Engineer: The target is a peptidylprolyl isomerase from Archaea.
Target sequence: MQLTWNGGADSGTVTIELYPDLAPVHVENFKLLVENGDYDGTIFHRIIDDFMIQGGDFTNGDGTGGHAAKWFGYCNGQQTTESECGTTSFTIPDEATLPGALDHKPCTISMAKTSSPNTGGSQFFLIPEDSTPSWLDGQHTVFGEITSGCDHVTAISAVETGANDRPAQNVELLSATFVGSETKPWYQFW
Starting minibinder, 63 residues: MKKIYNRFYEILKEEGVELSEEEKEEFIAFAVEELKKLGMGHIPSKAEHKELLREILKKFLSQ

The predicted pose of the binder on its target:
């Protein structure tokens, strides 16, 4: 992820390793949204100091929007058929209680959702250095780890915010891309 | 000290509650468990988190 903040005066790269074995649906959904360019030009609309930075609302930019990249079997948290669901209501199943599910640790990526189960769409949050919001464990799915640039997440988490925890100046996700991949037969199962 | 607990300390200050260092650790542990019991299925806003912590502090002090 290429990020800018403080009106574009600051910029940085955040590199994230994803955990497809622990949260396969979350990782597939996130990869599809990245590959579609859906995260490019989005903002971190909600920032809470010493806690997290939240973004990925590619439809509304305010926490009310975003949706899953494709049909994963859930419509606003309800298991149903694709024909009964509008695309803007596509959600993914929670994976926060699967075997090996990770706790919320510093420098991790996790899925935003409503208080109802299976309501993750596209919104996600990044946890800065020294933040360990353990009360989210088992409720939100951790699906990756920041391997480089977590200090940028920490700096961004300290920006001035106003109403609804919105940054006073936009914090922009300029672009997200995958770094190099190798295609092999066993990769086809992930 | 974990920075995530700064909000917890702010509530003590705002409510005028003075606790020993041991009592602060007890309050933090109590509050984390109370937040887990709520099943935090959404990410609370700063204002919502502070309101929850005020109610939790009130409960802690009544024990």
């Amino acid at each position: 992820m290429q990020l800018t903040w403080n009106g574009g005066a600051d910029s940085g790269t955040v590199t994230i390793e994803l955990y497809p074995d622990l949260a396969p649906v979350h990782v597939e959904n996130f990869k599809l949204l990245v590959e579609n360019g859906d995260y490019d030009g989005t903002i971190f609309h909600r920032i809470i100091d010493d806690f997290m930075i939240q973004g990925g609302d590619f439809t509304n930019g305010d926490g009310t929007g975003g949706h899953a990249a494709k049909w994963f079997g859930y419509c606003n948290g309800q298991q149903t058929t694709e024909s009964e669901c509008g695309t803007t209501s596509f959600t993914i199943p929670d994976e926060a209680t699967l075997p090996g599910a990770l706790d919320h640790k510093p420098c991790t990526i996790s899925m935003a959702k409503t208080s109802s189960p299976n309501t993750g769409g596209s919104q996600f949050f990044l946890i800065p250095e020294d933040s360990t919001p353990s009360w989210l464990d088992g409720q939100h799915t951790v699906f990756g780890e920041i391997t480089s640039g977590c200090d940028h997440v920490t700096a961004i988490s300290a920006v001035e915010t106003g109403a609804n925890d919105r940054p006073a100046q936009n914090v922009e996700l300029l672009s997200a891309t995958f770094v190099g991949s190798e295609t092999k037969p066993w990769y086809q199962f992930w | 000290m974990k920075k995530i607990y700064n909000r917890f300390y702010e509530i003590l200050k705002e409510e005028g509650v003075e606790l020993s260092e041991e009592e602060k650790e007890e309050f933090i542990a109590f509050a984390v468990e109370e937040l887990k019991k709520l099943g935090m299925g959404h990410i609370p806003s700063k204002a919502e988190h502070k309101e929850l912590l005020r109610e939790i502090l009130k409960k802690f002090l009544s024990q």
Everything said here about structure and binding is computed, not measured. The first candidate is G39K/I43V, two loop changes in the binder. How does it compare with the starting design?

Analyst: It is predicted to strengthen binding, so both changes carry forward into the parent. At the start, G39 makes almost no contact with target residue Q139; K39 packs against it. I43 sits among target residues R46, F51, M52, A112, F125 and H140, with a backbone H-bond to R46. V43 keeps that bond and the packing on F51, M52 and F125, but gives up the rest. A plausible reading is that the longer K39 side chain adds contact while the smaller V43 still fills the greasy pocket. The two changes come together, so neither can be credited alone.

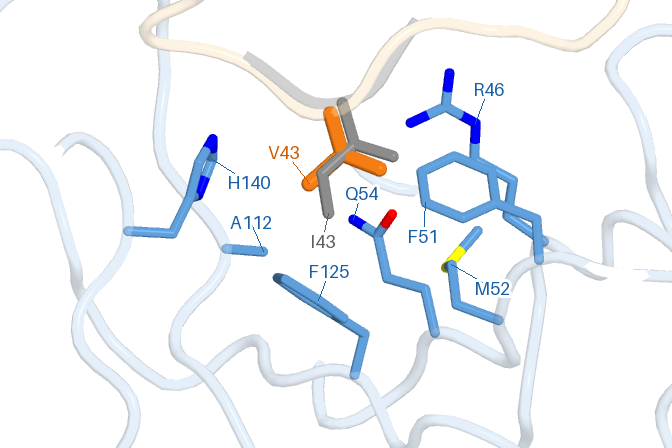
Close-up of I43V near target residues R46, F51, M52 and F125, with the old side chain in gray, the new one in orange and the target in blue. Dashes in these pictures mark polar contacts in a single prediction; a bond that most other predictions lack is treated as absent in the text.

Engineer: Next to V43 are P44 and S45, also in the loop. What does P44D/S45D do to the parent?

Analyst: The predicted effect is strongly negative, and the parent stays as it is. P44 makes a backbone H-bond to the target's R46 and packs on F51, while S45 only grazes R46, I48 and D165. With two aspartates there, the model finds no placement it trusts, so no new contacts can be read. Perhaps a charged side chain is a poor replacement for proline against the aromatic F51, though the pair doesn't show which change does the harm.

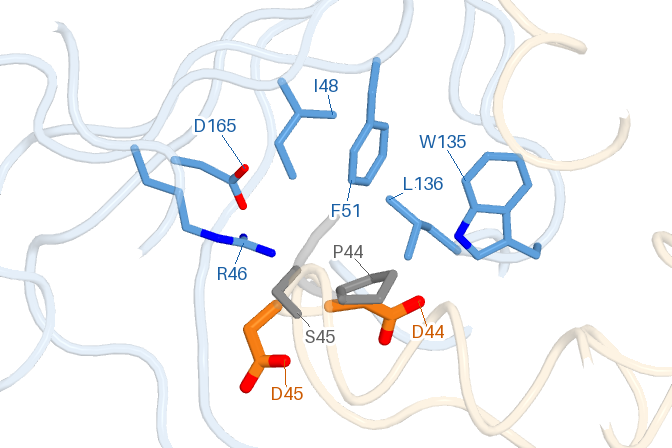
Close-up of P44D/S45D near target residues R46, I48, F51 and D165.

Engineer: N6K/H42D changes one residue on helix 1 and one in the loop. What is the result?

Analyst: This candidate underperforms the parent in silico by a wide margin and is dropped. In the parent, N6 has an H-bond to the target's D50, and H42 packs on T114. Neither contact can be traced in the variant, whose pose is uncertain. Lysine and D50 carry opposite charges, so charge at position 6 doesn't obviously account for the loss. The contacts leave the cause open, and the two changes aren't separated.

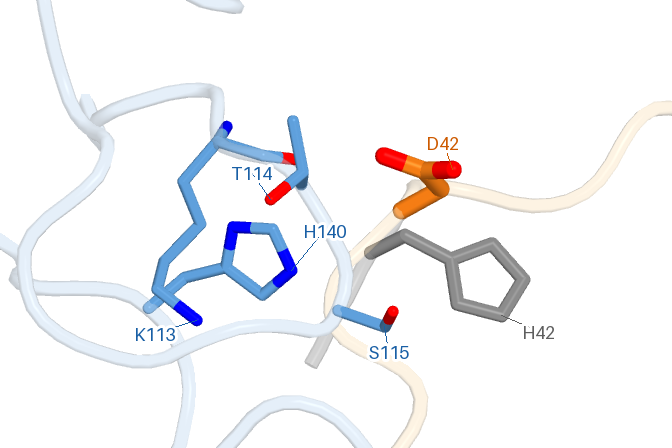
Close-up of H42D near target residues K113, T114, S115 and H140.

Engineer: What about E14K, a charge reversal on helix 1?

Analyst: E14K is predicted to weaken binding, plainly but not drastically, so E14 stays. Neither E14 nor K14 holds a steady contact with the target. The one recorded difference is elsewhere: H42 no longer packs on T114. How a change at position 14 would cause that isn't clear from the contacts.

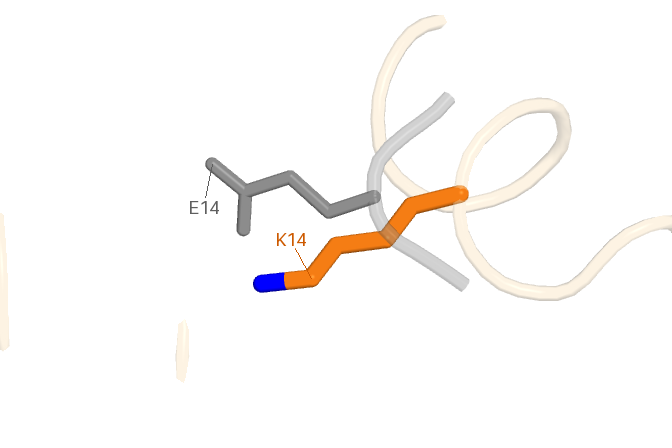
Close-up of E14K, where no target residue is close enough to be drawn.

Engineer: G41S/V43Y returns to the loop. Does the parent gain from a serine and a tyrosine there?

Analyst: No, it is predicted to diminish binding severely, and the parent is unchanged. G41 forms backbone H-bonds to the target's K113 and H140; V43 has its backbone H-bond to R46 and packs on F51, M52 and F125. The model can't settle on where the variant sits. Both new side chains are larger, tyrosine much more so, and crowding is a reasonable suspicion. Which of the two matters more is unknown.

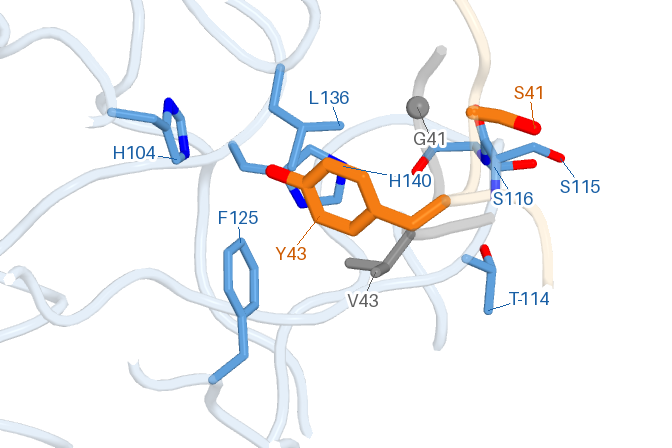
Close-up of G41S/V43Y laid onto the earlier design's pose, near target residues T114, S115, F125 and H140.

Engineer: How does K3A/F8D fare, with one change in the loop before helix 1 and one on the helix?

Analyst: Far worse than the parent, by prediction, so it isn't kept. K3 packs on the target's D50 and D130, and F8 packs on W135. Alanine removes a long, positively charged side chain beside two acidic residues, and aspartate puts a negative charge where an aromatic ring met tryptophan. Either could plausibly hurt, but the candidate has no reliable pose and doesn't tell them apart.

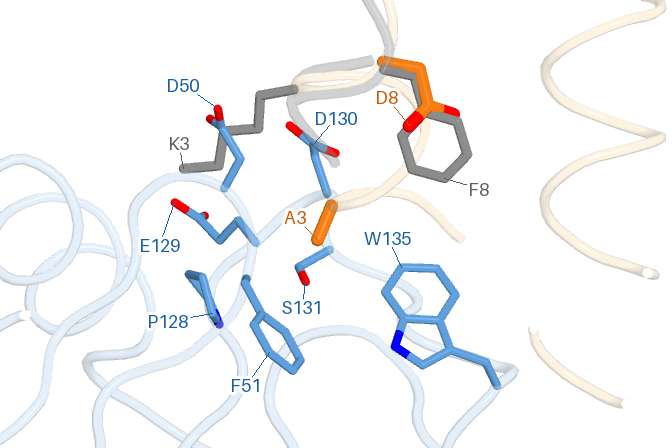
Close-up of K3A/F8D laid onto the earlier design's pose, near target residues D50, D130 and W135.

Engineer: I4V/K36L pairs a loop residue with one on helix 2. What changes?

Analyst: The predicted effect is negative, and large; the parent keeps I4 and K36. I4 packs on the target's F51, S131 and W135, and K36 on S134 and W135. The variant's binding mode is too uncertain to compare. Valine is shorter than isoleucine and may reach less of that surface, while leucine gives up lysine's charge and length. The blame can't be divided between them.

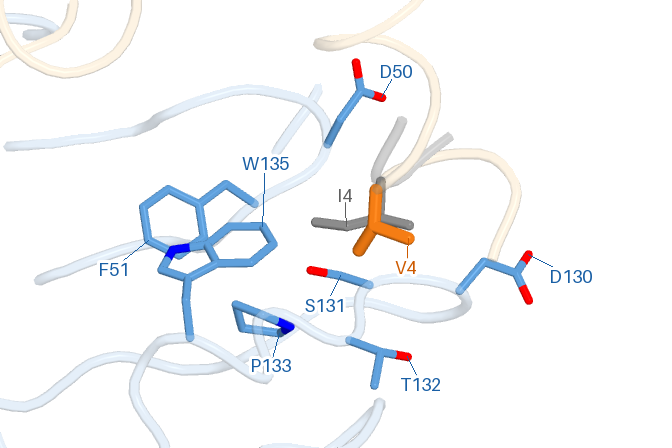
Close-up of I4V laid onto the earlier design's pose, near target residues F51, S131 and W135.

Engineer: V43P is a single change at the loop position seen twice already. Where does it land?

Analyst: It underperforms heavily in silico, and V43 remains. Here the change stands alone, so the predicted loss belongs to it. V43 combines a backbone H-bond to the target's R46 with packing on F51, M52 and F125, and the model no longer places the binder with confidence once proline is there. Proline's ring restricts the backbone, which may well disturb that bond.

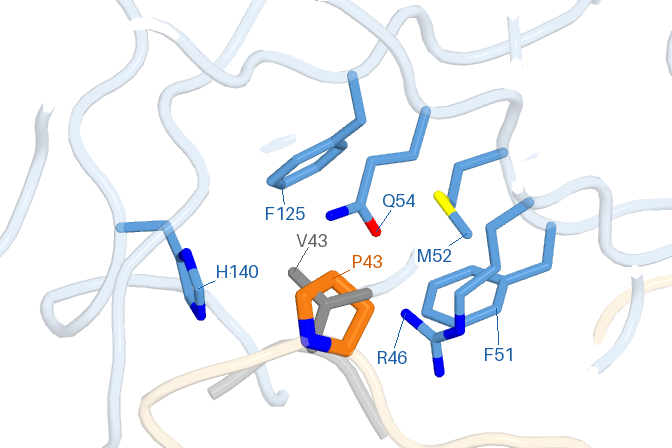
Close-up of V43P near target residues R46, F51, M52 and F125.

Engineer: F8K puts a lysine on helix 1, with nothing else altered. What is its effect?

Analyst: It is predicted to weaken binding by a large amount, so the parent keeps F8. The phenylalanine packs on the target's W135; with lysine, the predicted pose loses its certainty. Swapping an aromatic ring for a flexible, charged chain probably forfeits a good match to tryptophan. As a single change, this points to F8 itself as important.

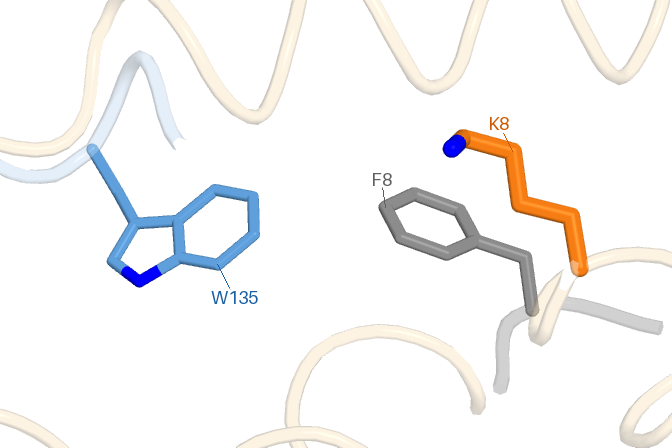
Close-up of F8K near target residue W135.

Engineer: And F8Y/L35R, which keeps a ring at position 8 but changes helix 2?

Analyst: This candidate too falls far below the parent in the predictions and isn't adopted. F8 and L35 both pack on the target's W135, and neither replacement can be located dependably. Arginine brings charge into a greasy contact, a likely problem, while tyrosine only adds a hydroxyl to the ring. Still, the pair doesn't establish whether F8Y is harmless.

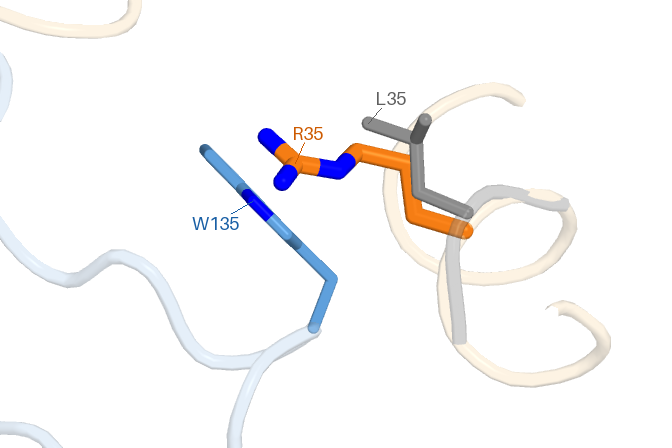
Close-up of L35R laid onto the earlier design's pose, near target residue W135.

Engineer: H42Q swaps one polar loop residue for another. Does the parent tolerate it?

Analyst: Not well: H42Q is predicted to diminish binding, though less than the severe cases, and H42 stays. The histidine packs on the target's T114, whereas Q42 packs on the neighboring S115. Glutamine is polar but lacks histidine's ring, which may make it a poorer fit here.

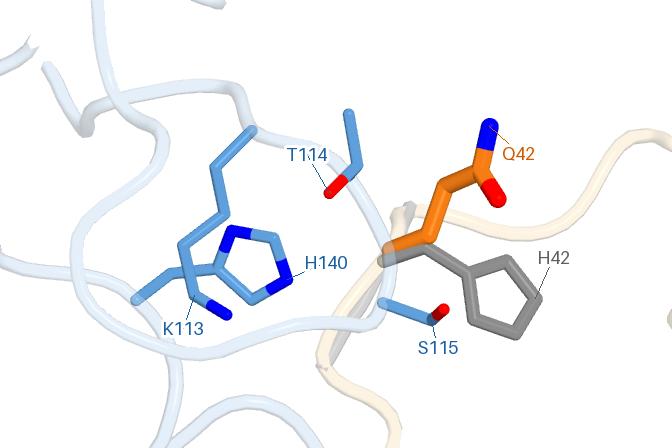
Close-up of H42Q near target residues K113, T114, S115 and H140.

Engineer: R7P/V43M changes helix 1 and the loop together. What do the predictions say?

Analyst: They put it far behind the parent, which is retained. R7's side chain makes an H-bond to the backbone of the target's D49, and proline has no side chain able to replace it. V43 has the R46 backbone bond and its packing on F51, M52 and F125; methionine is greasy too, but longer. The variant's pose is unreliable, and the share of each change is unresolved.

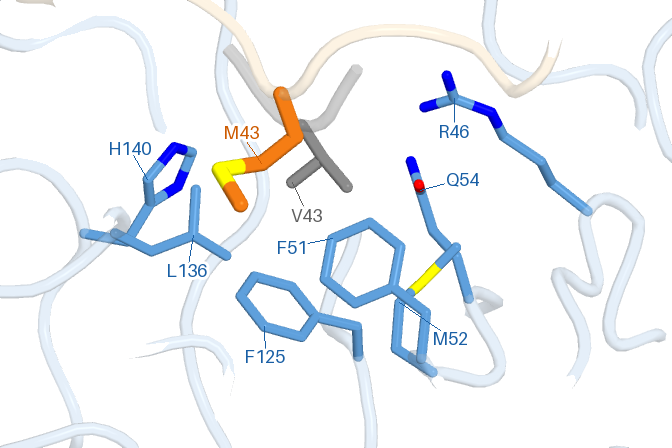
Close-up of V43M laid onto the earlier design's pose, near target residues R46, F51, M52 and F125.

Engineer: A29K/M40L has one change on helix 2 and one in the loop. How does it do?

Analyst: It outperforms the parent in silico, and both changes carry forward. The contacts don't explain why. Position 29 has no steady target contact before or after, and M40's packing on the target's W135 gives way to slight touches on S115 and Q139. Elsewhere, I4 gains D130 but loses W135, R7 gains F51, K3 loses D50, and G41 loses its backbone H-bond to H140. Neither change can claim the predicted gain.

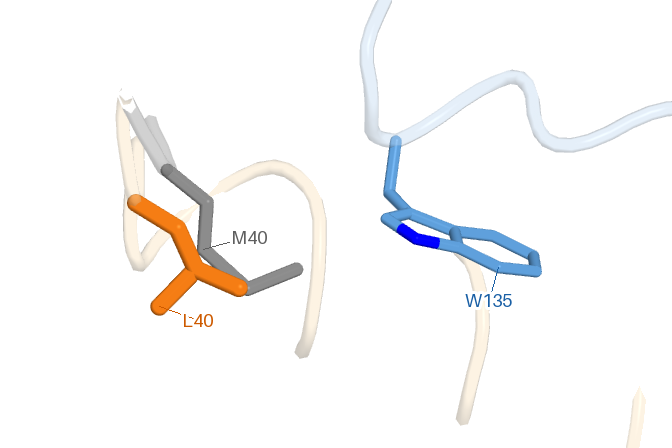
Close-up of M40L near target residue W135.

Engineer: On this updated parent, what does L35Y do on helix 2?

Analyst: L35Y has a strongly negative predicted effect, so L35 stays. Oddly, Y35 still packs on the target's W135. K3 regains D50 and I4 regains F51 and W135, while I4 loses D130, R7 loses F51 and K36 loses S134. That mixed tally doesn't account for so large a drop. The bulkier, more polar tyrosine may simply suit the spot less well than leucine.

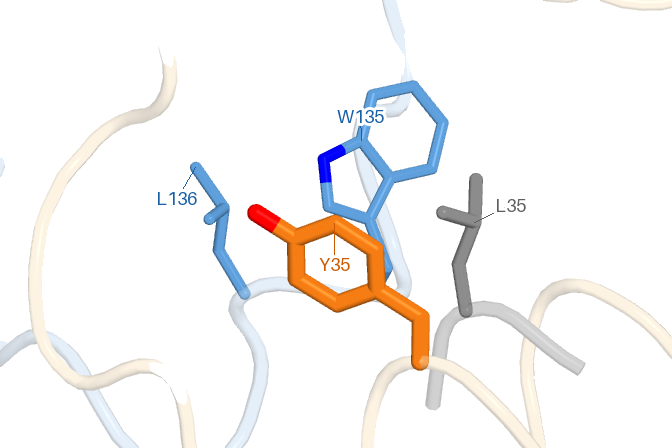
Close-up of L35Y near target residues W135 and L136.

Engineer: I4F puts an aromatic residue in the loop before helix 1. What is the outcome?

Analyst: I4F is predicted to boost binding, and it joins the parent. I4 packs only on the target's D130; F4 packs on S131, T132, P133 and W135. A larger aromatic side chain plausibly covers more of this surface. R7 and K46 also gain salt bridges with D49, while R7 loses F51 and K46 loses I48. This is a single change, so the predicted improvement is its own.

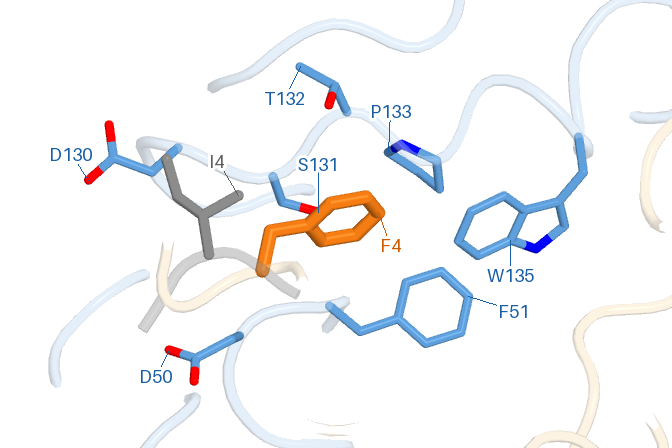
Close-up of I4F near target residues S131, T132, P133 and W135.

Engineer: Which design is best overall?

Analyst: The I4F candidate, carrying I4F, A29K, G39K, M40L and I43V. It is predicted to bind far better than the starting design, with a confident modelled interface.
Final design: MKKFYNRFYEILKEEGVELSEEEKEEFIKFAVEELKKLKLGHVPSKAEHKELLREILKKFLSQ

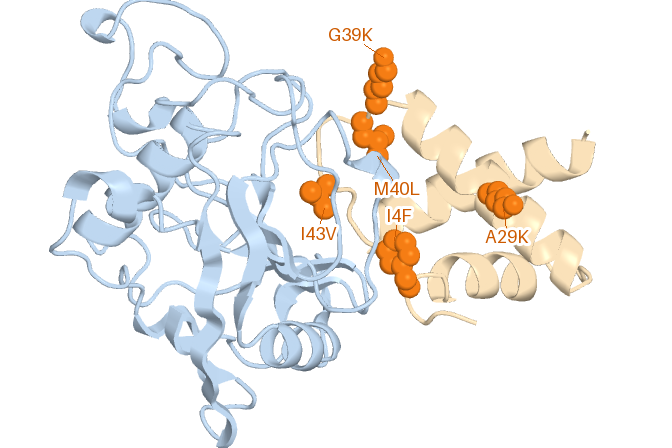
The whole final complex, with the target in pale blue, the binder in pale orange and the side chains that differ from the start as orange spheres.

Engineer: So what does this target want from a binder?

Analyst: The predictions favor a greasy, partly aromatic face for W135: phenylalanine at positions 4 and 8, and leucine at 35. Lysine at 8 and tyrosine at 35 each fare badly alone; valine at 4 and arginine at 35 appear only in losing pairs.

In the loop, they favor a compact, greasy residue at 43, beside F51, M52 and F125, with its backbone bonded to R46. Valine and isoleucine both give workable designs. Proline is heavily disfavored, and tyrosine and methionine are doubtful because each came with another change. Keeping G41, H42 and P44 looks prudent, though only H42Q tests one of them alone.

Around the acidic D49 and D50, positive side chains at 3, 7 and 46 suit the charge, and K36 and K39 add packing on S134, W135 and Q139. The support there is mostly from contacts, since no change at these positions was tried singly. Finally, a residue without target contacts isn't automatically free to change: E14K is predicted to cost binding all the same.